Researcher: A lone tryptophan sits among the leucines and charged residues of this mostly helical site. The target is a site-specific DNA-methyltransferase (adenine-specific) from Pseudomonadota, or possibly one domain of it.

Its sequence is: MSNQLNAQQLKEALWDSLKAVQTGQMQPAQADSVAGLGREILRTVKVQLQVANQSKRSVPLEVLDFAENSNK

The starting design, an 87-residue minibinder, is: SPKKAIKRIQILMIDDYKDLLPPLRKYRKNGDKTARLLLKQIRDTARKIRRYSDKVLDRDDARDIHRRAREFDDDEEEDRRRRRRRD

Modeller: Every structure and binding effect here is computed, with none measured. The binder meets the target through two helices and a connecting loop. Each variant is compared with its parent, the best design so far.

Researcher: In the binder's first helix, what comes of isoleucine 6 to tryptophan with glutamine 10 to phenylalanine? Both original residues touch target Leu18, and Ile6 also reaches Val21 and Gln22.

Modeller: Predicted binding is weaker. Trp6 hydrogen-bonds to the backbone of target Leu18 and Phe10 reaches target Trp15, but binder Tyr52 loses its own bond to that backbone. The new rings may crowd the second helix.

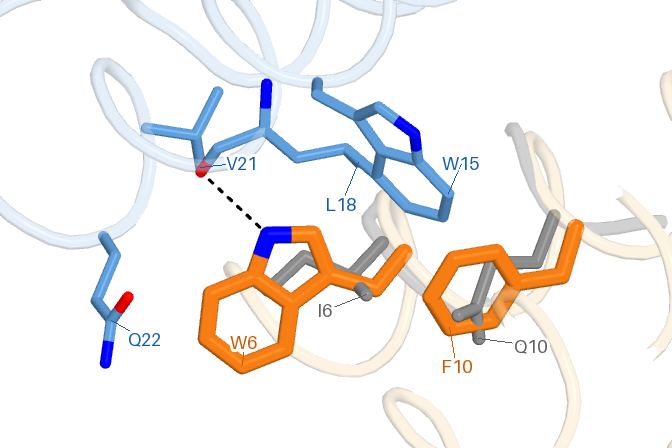
Isoleucine 6 to tryptophan and glutamine 10 to phenylalanine, with old side chains gray, new ones orange, and target Trp15, Leu18, Val21 and Gln22 blue. Throughout, dashed lines are the polar contacts of just the one model drawn; the text counts only contacts that most of the models share.

Researcher: And arginine 8 to glutamate with aspartate 16 to valine? Arg8 forms a salt bridge with target Asp32, while Asp16 forms one with target Arg39 and touches Leu42.

Modeller: That is a large predicted loss, with no reliable bound arrangement. Removing both charge pairs probably matters, though their shares cannot be separated.

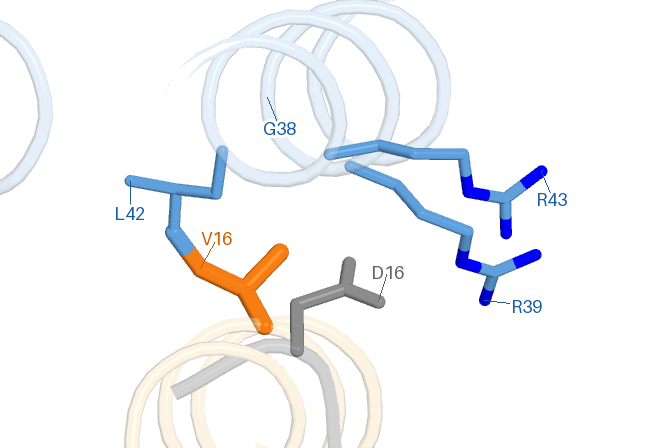
Aspartate 16 to valine, beside target Arg39 and Leu42.

Researcher: In the second helix, binder Leu38 rests against target Phe66 and Ala67. What about leucine 38 to tryptophan?

Modeller: It is expected to hurt. Trp38 adds target Val45 to those contacts, but binder Asp32 and Thr34 both lose target Val59, suggesting that the bulk displaces the nearby loop.

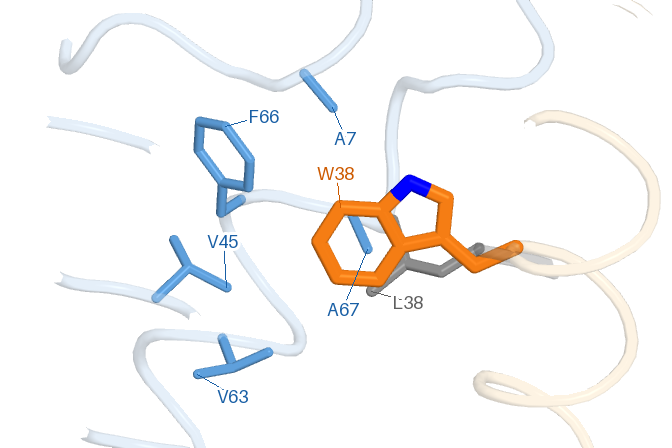
Leucine 38 to tryptophan, near target Val45, Phe66 and Ala67.

Researcher: The binder's own Asp32, in the loop, lies against target Val59. How does aspartate 32 to valine fare?

Modeller: Predicted binding weakens. Val32 only grazes Val59, and binder Leu38 loses target Phe66. Aspartate often suits turns, so it may support a loop shape that valine cannot.

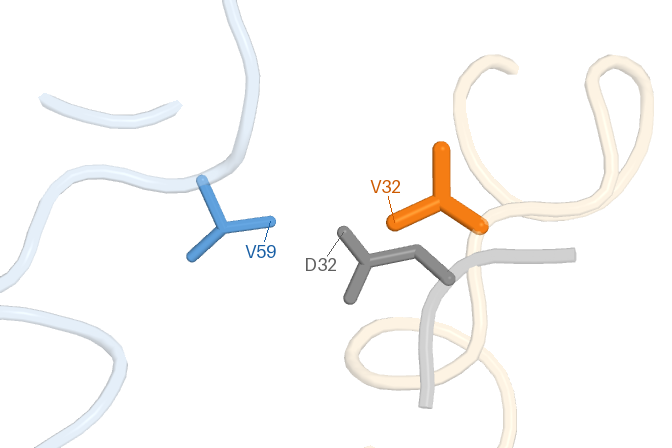
Aspartate 32 to valine, beside target Val59.

Researcher: What about aspartate 16 to isoleucine with tyrosine 27 to alanine? Asp16 pairs with target Arg39. Tyr27, late in the first helix, covers target Leu49, Asn53, Ser58 and Val59 and hydrogen-bonds to the backbone of Asn53 and Arg57.

Modeller: Predicted binding is far weaker, and the binder cannot be placed with confidence. Losing a salt bridge and a broad ring contact together is the likely cause.

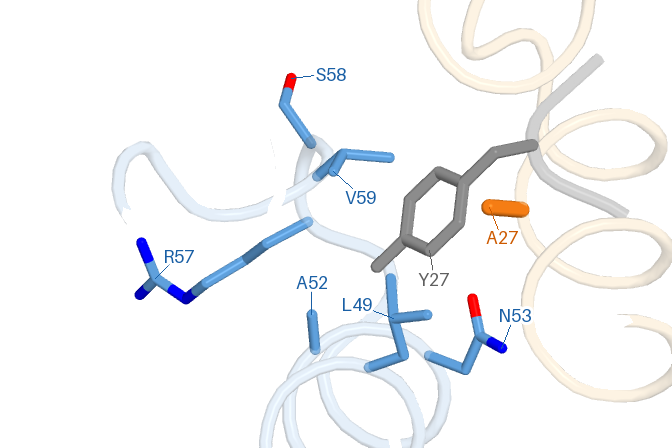
Tyrosine 27 to alanine, near target Leu49, Asn53, Arg57 and Val59.

Researcher: Take isoleucine 9 to aspartate with tyrosine 52 to tryptophan. Ile9 nestles among target Leu18, Ala31 and Ala35. Tyr52 meets target Trp15, Leu18 and Gln22, hydrogen-bonding to the latter two.

Modeller: The predicted loss is large, leaving no trustworthy complex. Burying a charge among nonpolar residues is probably costly, and tryptophan lacks tyrosine's hydroxyl, so either edit could be responsible.

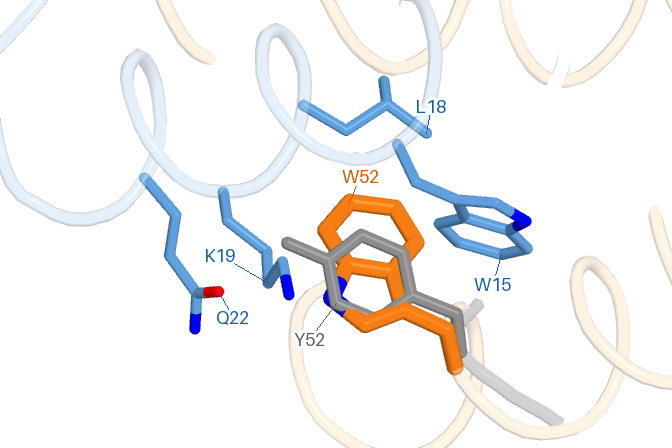
Tyrosine 52 to tryptophan, overlaid on the parent's pose, near target Trp15, Leu18 and Gln22.

Researcher: What about isoleucine 9 to tryptophan in that same nonpolar patch, with leucine 12 to phenylalanine? Leu12 leans on target Arg39.

Modeller: The pair is expected to hurt. Trp9 keeps the old neighbours and adds target Leu14, Ser17 and Val34, while Phe12 has no lasting contact. The lost packing against Arg39 may matter, or tryptophan may be too large.

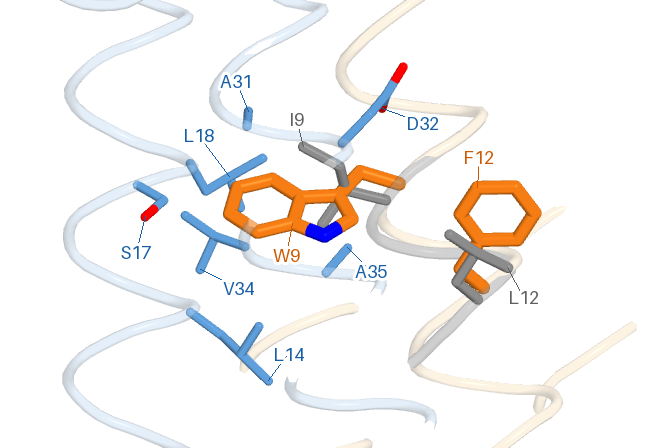
Isoleucine 9 to tryptophan and leucine 12 to phenylalanine, near target Leu14, Leu18, Ala31 and Ala35.

Researcher: And tyrosine 27 to leucine alone, replacing the ring that lies across target Leu49, Asn53 and Val59?

Modeller: Predicted binding is about the same, so the parent stays. Leu27 touches target Leu49, Ala52 and Asn53, and the backbone of binder Pro23 gains a hydrogen bond to Asn53. These may offset the lost tyrosine bonds.

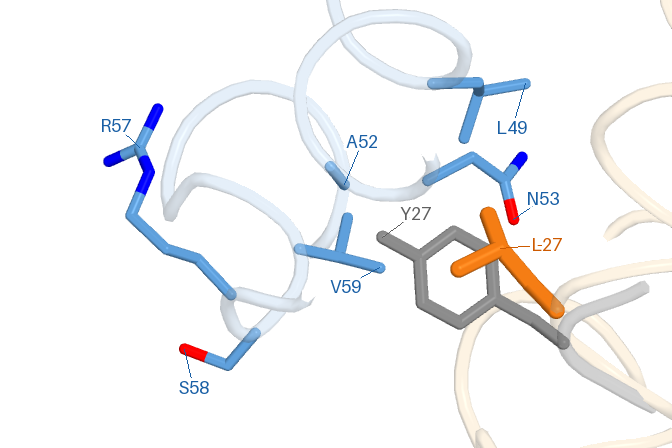
Tyrosine 27 to leucine, near target Leu49, Ala52 and Asn53.

Researcher: Binder Pro23 and Tyr27 both contact target Leu49. What follows from proline 23 to isoleucine with tyrosine 27 to aspartate?

Modeller: A predicted loss. Ile23 reaches target Lys46, Leu49 and Gln50, but Asp27 hardly meets Leu49 or Asn53. A short, charged side chain probably covers this surface poorly.

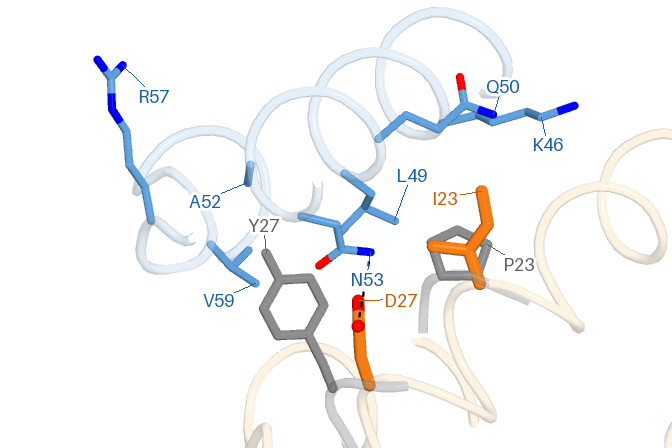
Proline 23 to isoleucine and tyrosine 27 to aspartate, near target Lys46, Leu49 and Asn53.

Researcher: Binder Lys26, in the first helix, just brushes target Asn53. What does lysine 26 to isoleucine do?

Modeller: Predicted binding is stronger, and this variant becomes the parent. Ile26 settles against Asn53, which may contribute, although that contact alone is a thin explanation.

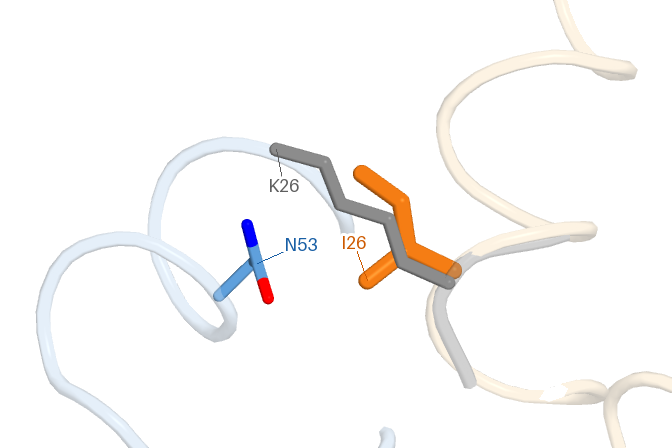
Lysine 26 to isoleucine, beside target Asn53.

Researcher: Back where the binder's loop meets target Val59, what about aspartate 32 to phenylalanine?

Modeller: It is expected to hurt badly. Phe32 scarcely reaches Val59. The first helix gains some contacts, but binder Leu37 and Gln41 lose target Ala67, and Leu38 loses Phe66. As with valine, an altered loop may unsettle the second helix.

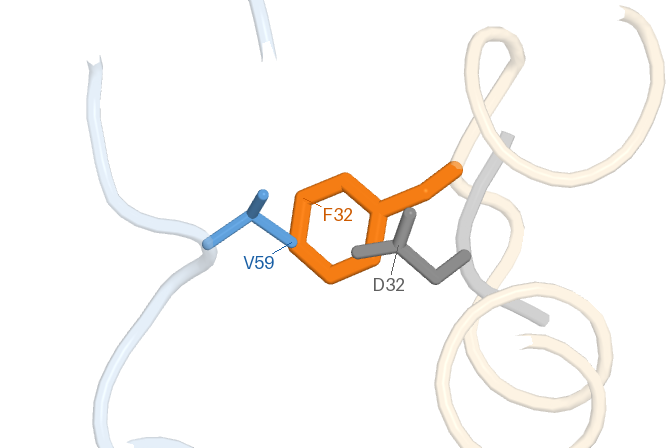
Aspartate 32 to phenylalanine, beside target Val59.

Researcher: And aspartate 16 to asparagine? The aspartate pairs with target Arg39 and touches Leu42.

Modeller: Predicted binding is weaker. Asn16 still touches Arg39 and hydrogen-bonds to the backbone of target Ala35, but the salt bridge and Leu42 contact disappear. Since size hardly changes, the charge probably matters, consistent with both earlier replacements here.

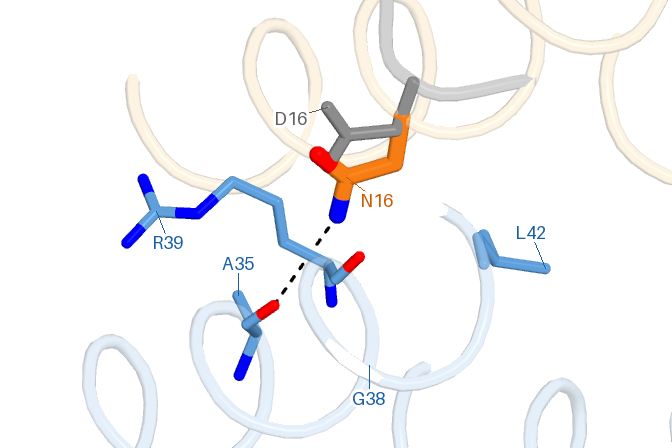
Aspartate 16 to asparagine, near target Ala35, Arg39 and Leu42.

Researcher: Binder Ala5 touches target Pro28, and Ile26 touches target Asn53. How about alanine 5 to threonine with isoleucine 26 to histidine?

Modeller: Together they give a predicted gain, and both carry forward. Thr5 adds target Val21, His26 hydrogen-bonds to Asn53, and binder Ile9 picks up target Ala35. Fuller packing, a polar partner for the asparagine, or both could explain it.

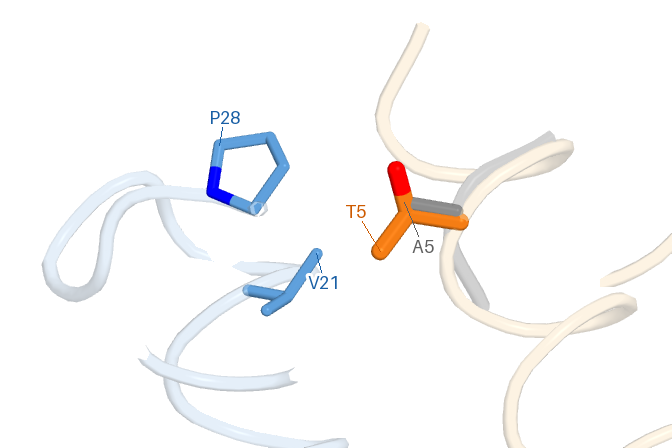
Alanine 5 to threonine, near target Val21 and Pro28.

Researcher: What about serine 53 to alanine, at a second-helix position without persistent target contact?

Modeller: Predicted binding is essentially unchanged, and the parent is kept. Ala53 does not engage the target either, which is probably why.

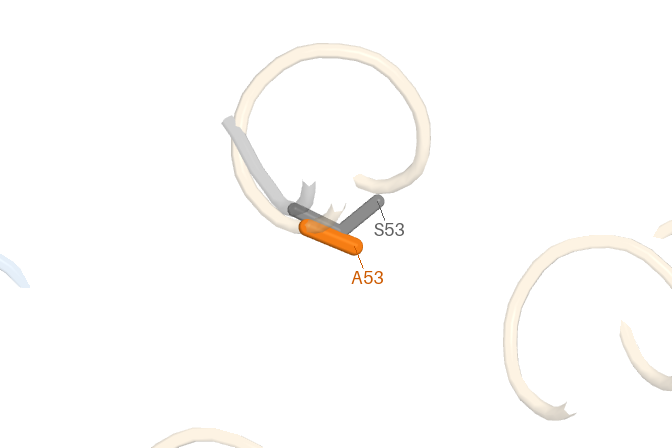
Serine 53 to alanine, with no target residue close enough to draw.

Researcher: Binder Asp19 forms a salt bridge with target Lys46, and Leu20 sits against target Val45 and Lys46. What of aspartate 19 to tyrosine with leucine 20 to valine?

Modeller: That brings a predicted loss. A backbone hydrogen bond replaces the salt bridge, Val20 trades Val45 for target Leu42, and binder Ile9 and Asp16 lose some packing. The missing charge or the shorter side chain could be responsible.

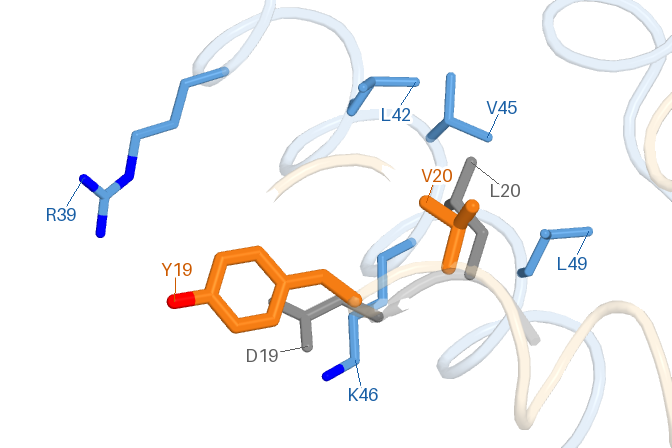
Aspartate 19 to tyrosine and leucine 20 to valine, near target Leu42, Val45 and Lys46.

Researcher: And threonine 5 to valine, where the binder meets target Val21 and Pro28?

Modeller: It is expected to hurt. Val5 touches the same residues, so the contacts do not explain the difference.

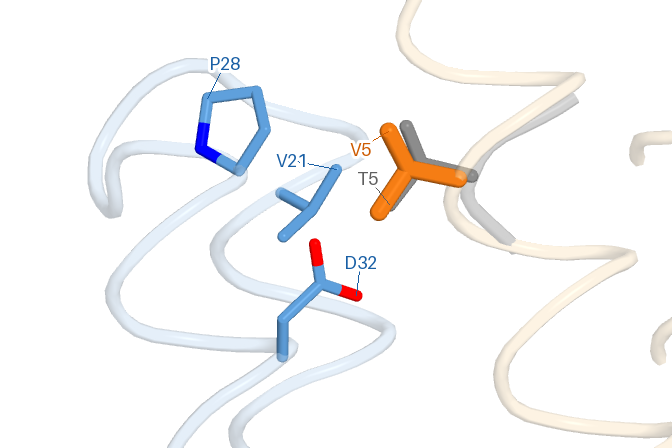
Threonine 5 to valine, near target Val21, Pro28 and Asp32.

Researcher: Consider leucine 12 to serine with histidine 26 to arginine. Leu12 rests on target Arg39, and His26 hydrogen-bonds to target Asn53.

Modeller: Predicted binding holds roughly level, and the parent stays. Both new residues only skim those partners, while binder Pro2 gains target Val21. Neither old contact appears essential, though offsetting effects are possible.

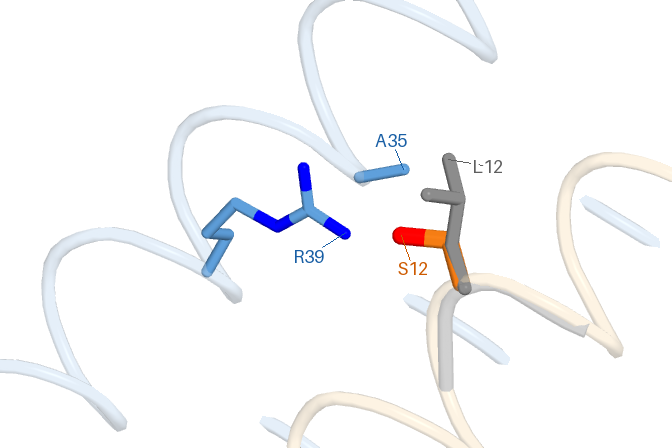
Leucine 12 to serine, near target Ala35 and Arg39.

Researcher: What about asparagine 30 to arginine with lysine 48 to glutamate? Asn30 has no stable target contact, and Lys48, in the second helix, lies against target Trp15.

Modeller: Predicted binding is stronger, and both edits are kept. Glu48 forms a salt bridge with target Lys11 and hydrogen-bonds to Trp15 while still resting against it. Binder Pro2 gains target Val21, and Arg30 stays unengaged. Replacing a like charge near Lys11 with an opposite one is the likeliest reason, though neither edit appears alone.

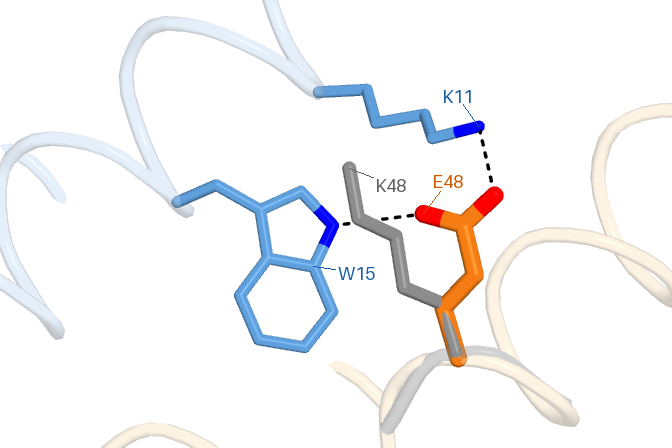
Lysine 48 to glutamate, beside target Lys11 and Trp15.

Researcher: Which design comes out best overall?

Modeller: That variant, with far stronger predicted binding than the start. It carries alanine 5 to threonine, lysine 26 to histidine, asparagine 30 to arginine and lysine 48 to glutamate, and its interface is modelled with confidence.

Its sequence is: SPKKTIKRIQILMIDDYKDLLPPLRHYRKRGDKTARLLLKQIRDTAREIRRYSDKVLDRDDARDIHRRAREFDDDEEEDRRRRRRRD

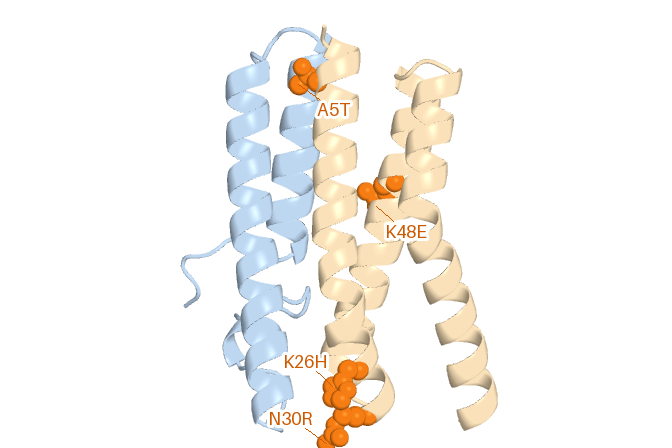
The whole final complex, with the target pale blue, the binder pale orange and side chains that differ from the start as orange spheres.

Researcher: So what does this target want from a binder?

Modeller: The predictions favor a nonpolar strip bordered by complementary charges. Binder Ile6, Ile9, Met13, Leu20, Leu24 and Leu38 supply the packing, with Tyr52 against target Trp15 and Leu18. Acidic residues at binder positions 16, 19 and 48 face target Arg39, Lys46 and Lys11, and binder Arg8 faces target Asp32. Among those pairs, only position 16 has support from a single edit.

On the binder, they also favor threonine over valine at 5, isoleucine or histidine at 26, tyrosine or leucine at 27, and aspartate at 32. They argue against removing the salt bridges, putting hydrophobic residues at loop position 32, and probably placing acidic ones at 9 or 27. Larger rings at already packed positions are also best avoided, since every variant introducing tryptophan has weaker predicted binding, even when the ring reaches more of the target.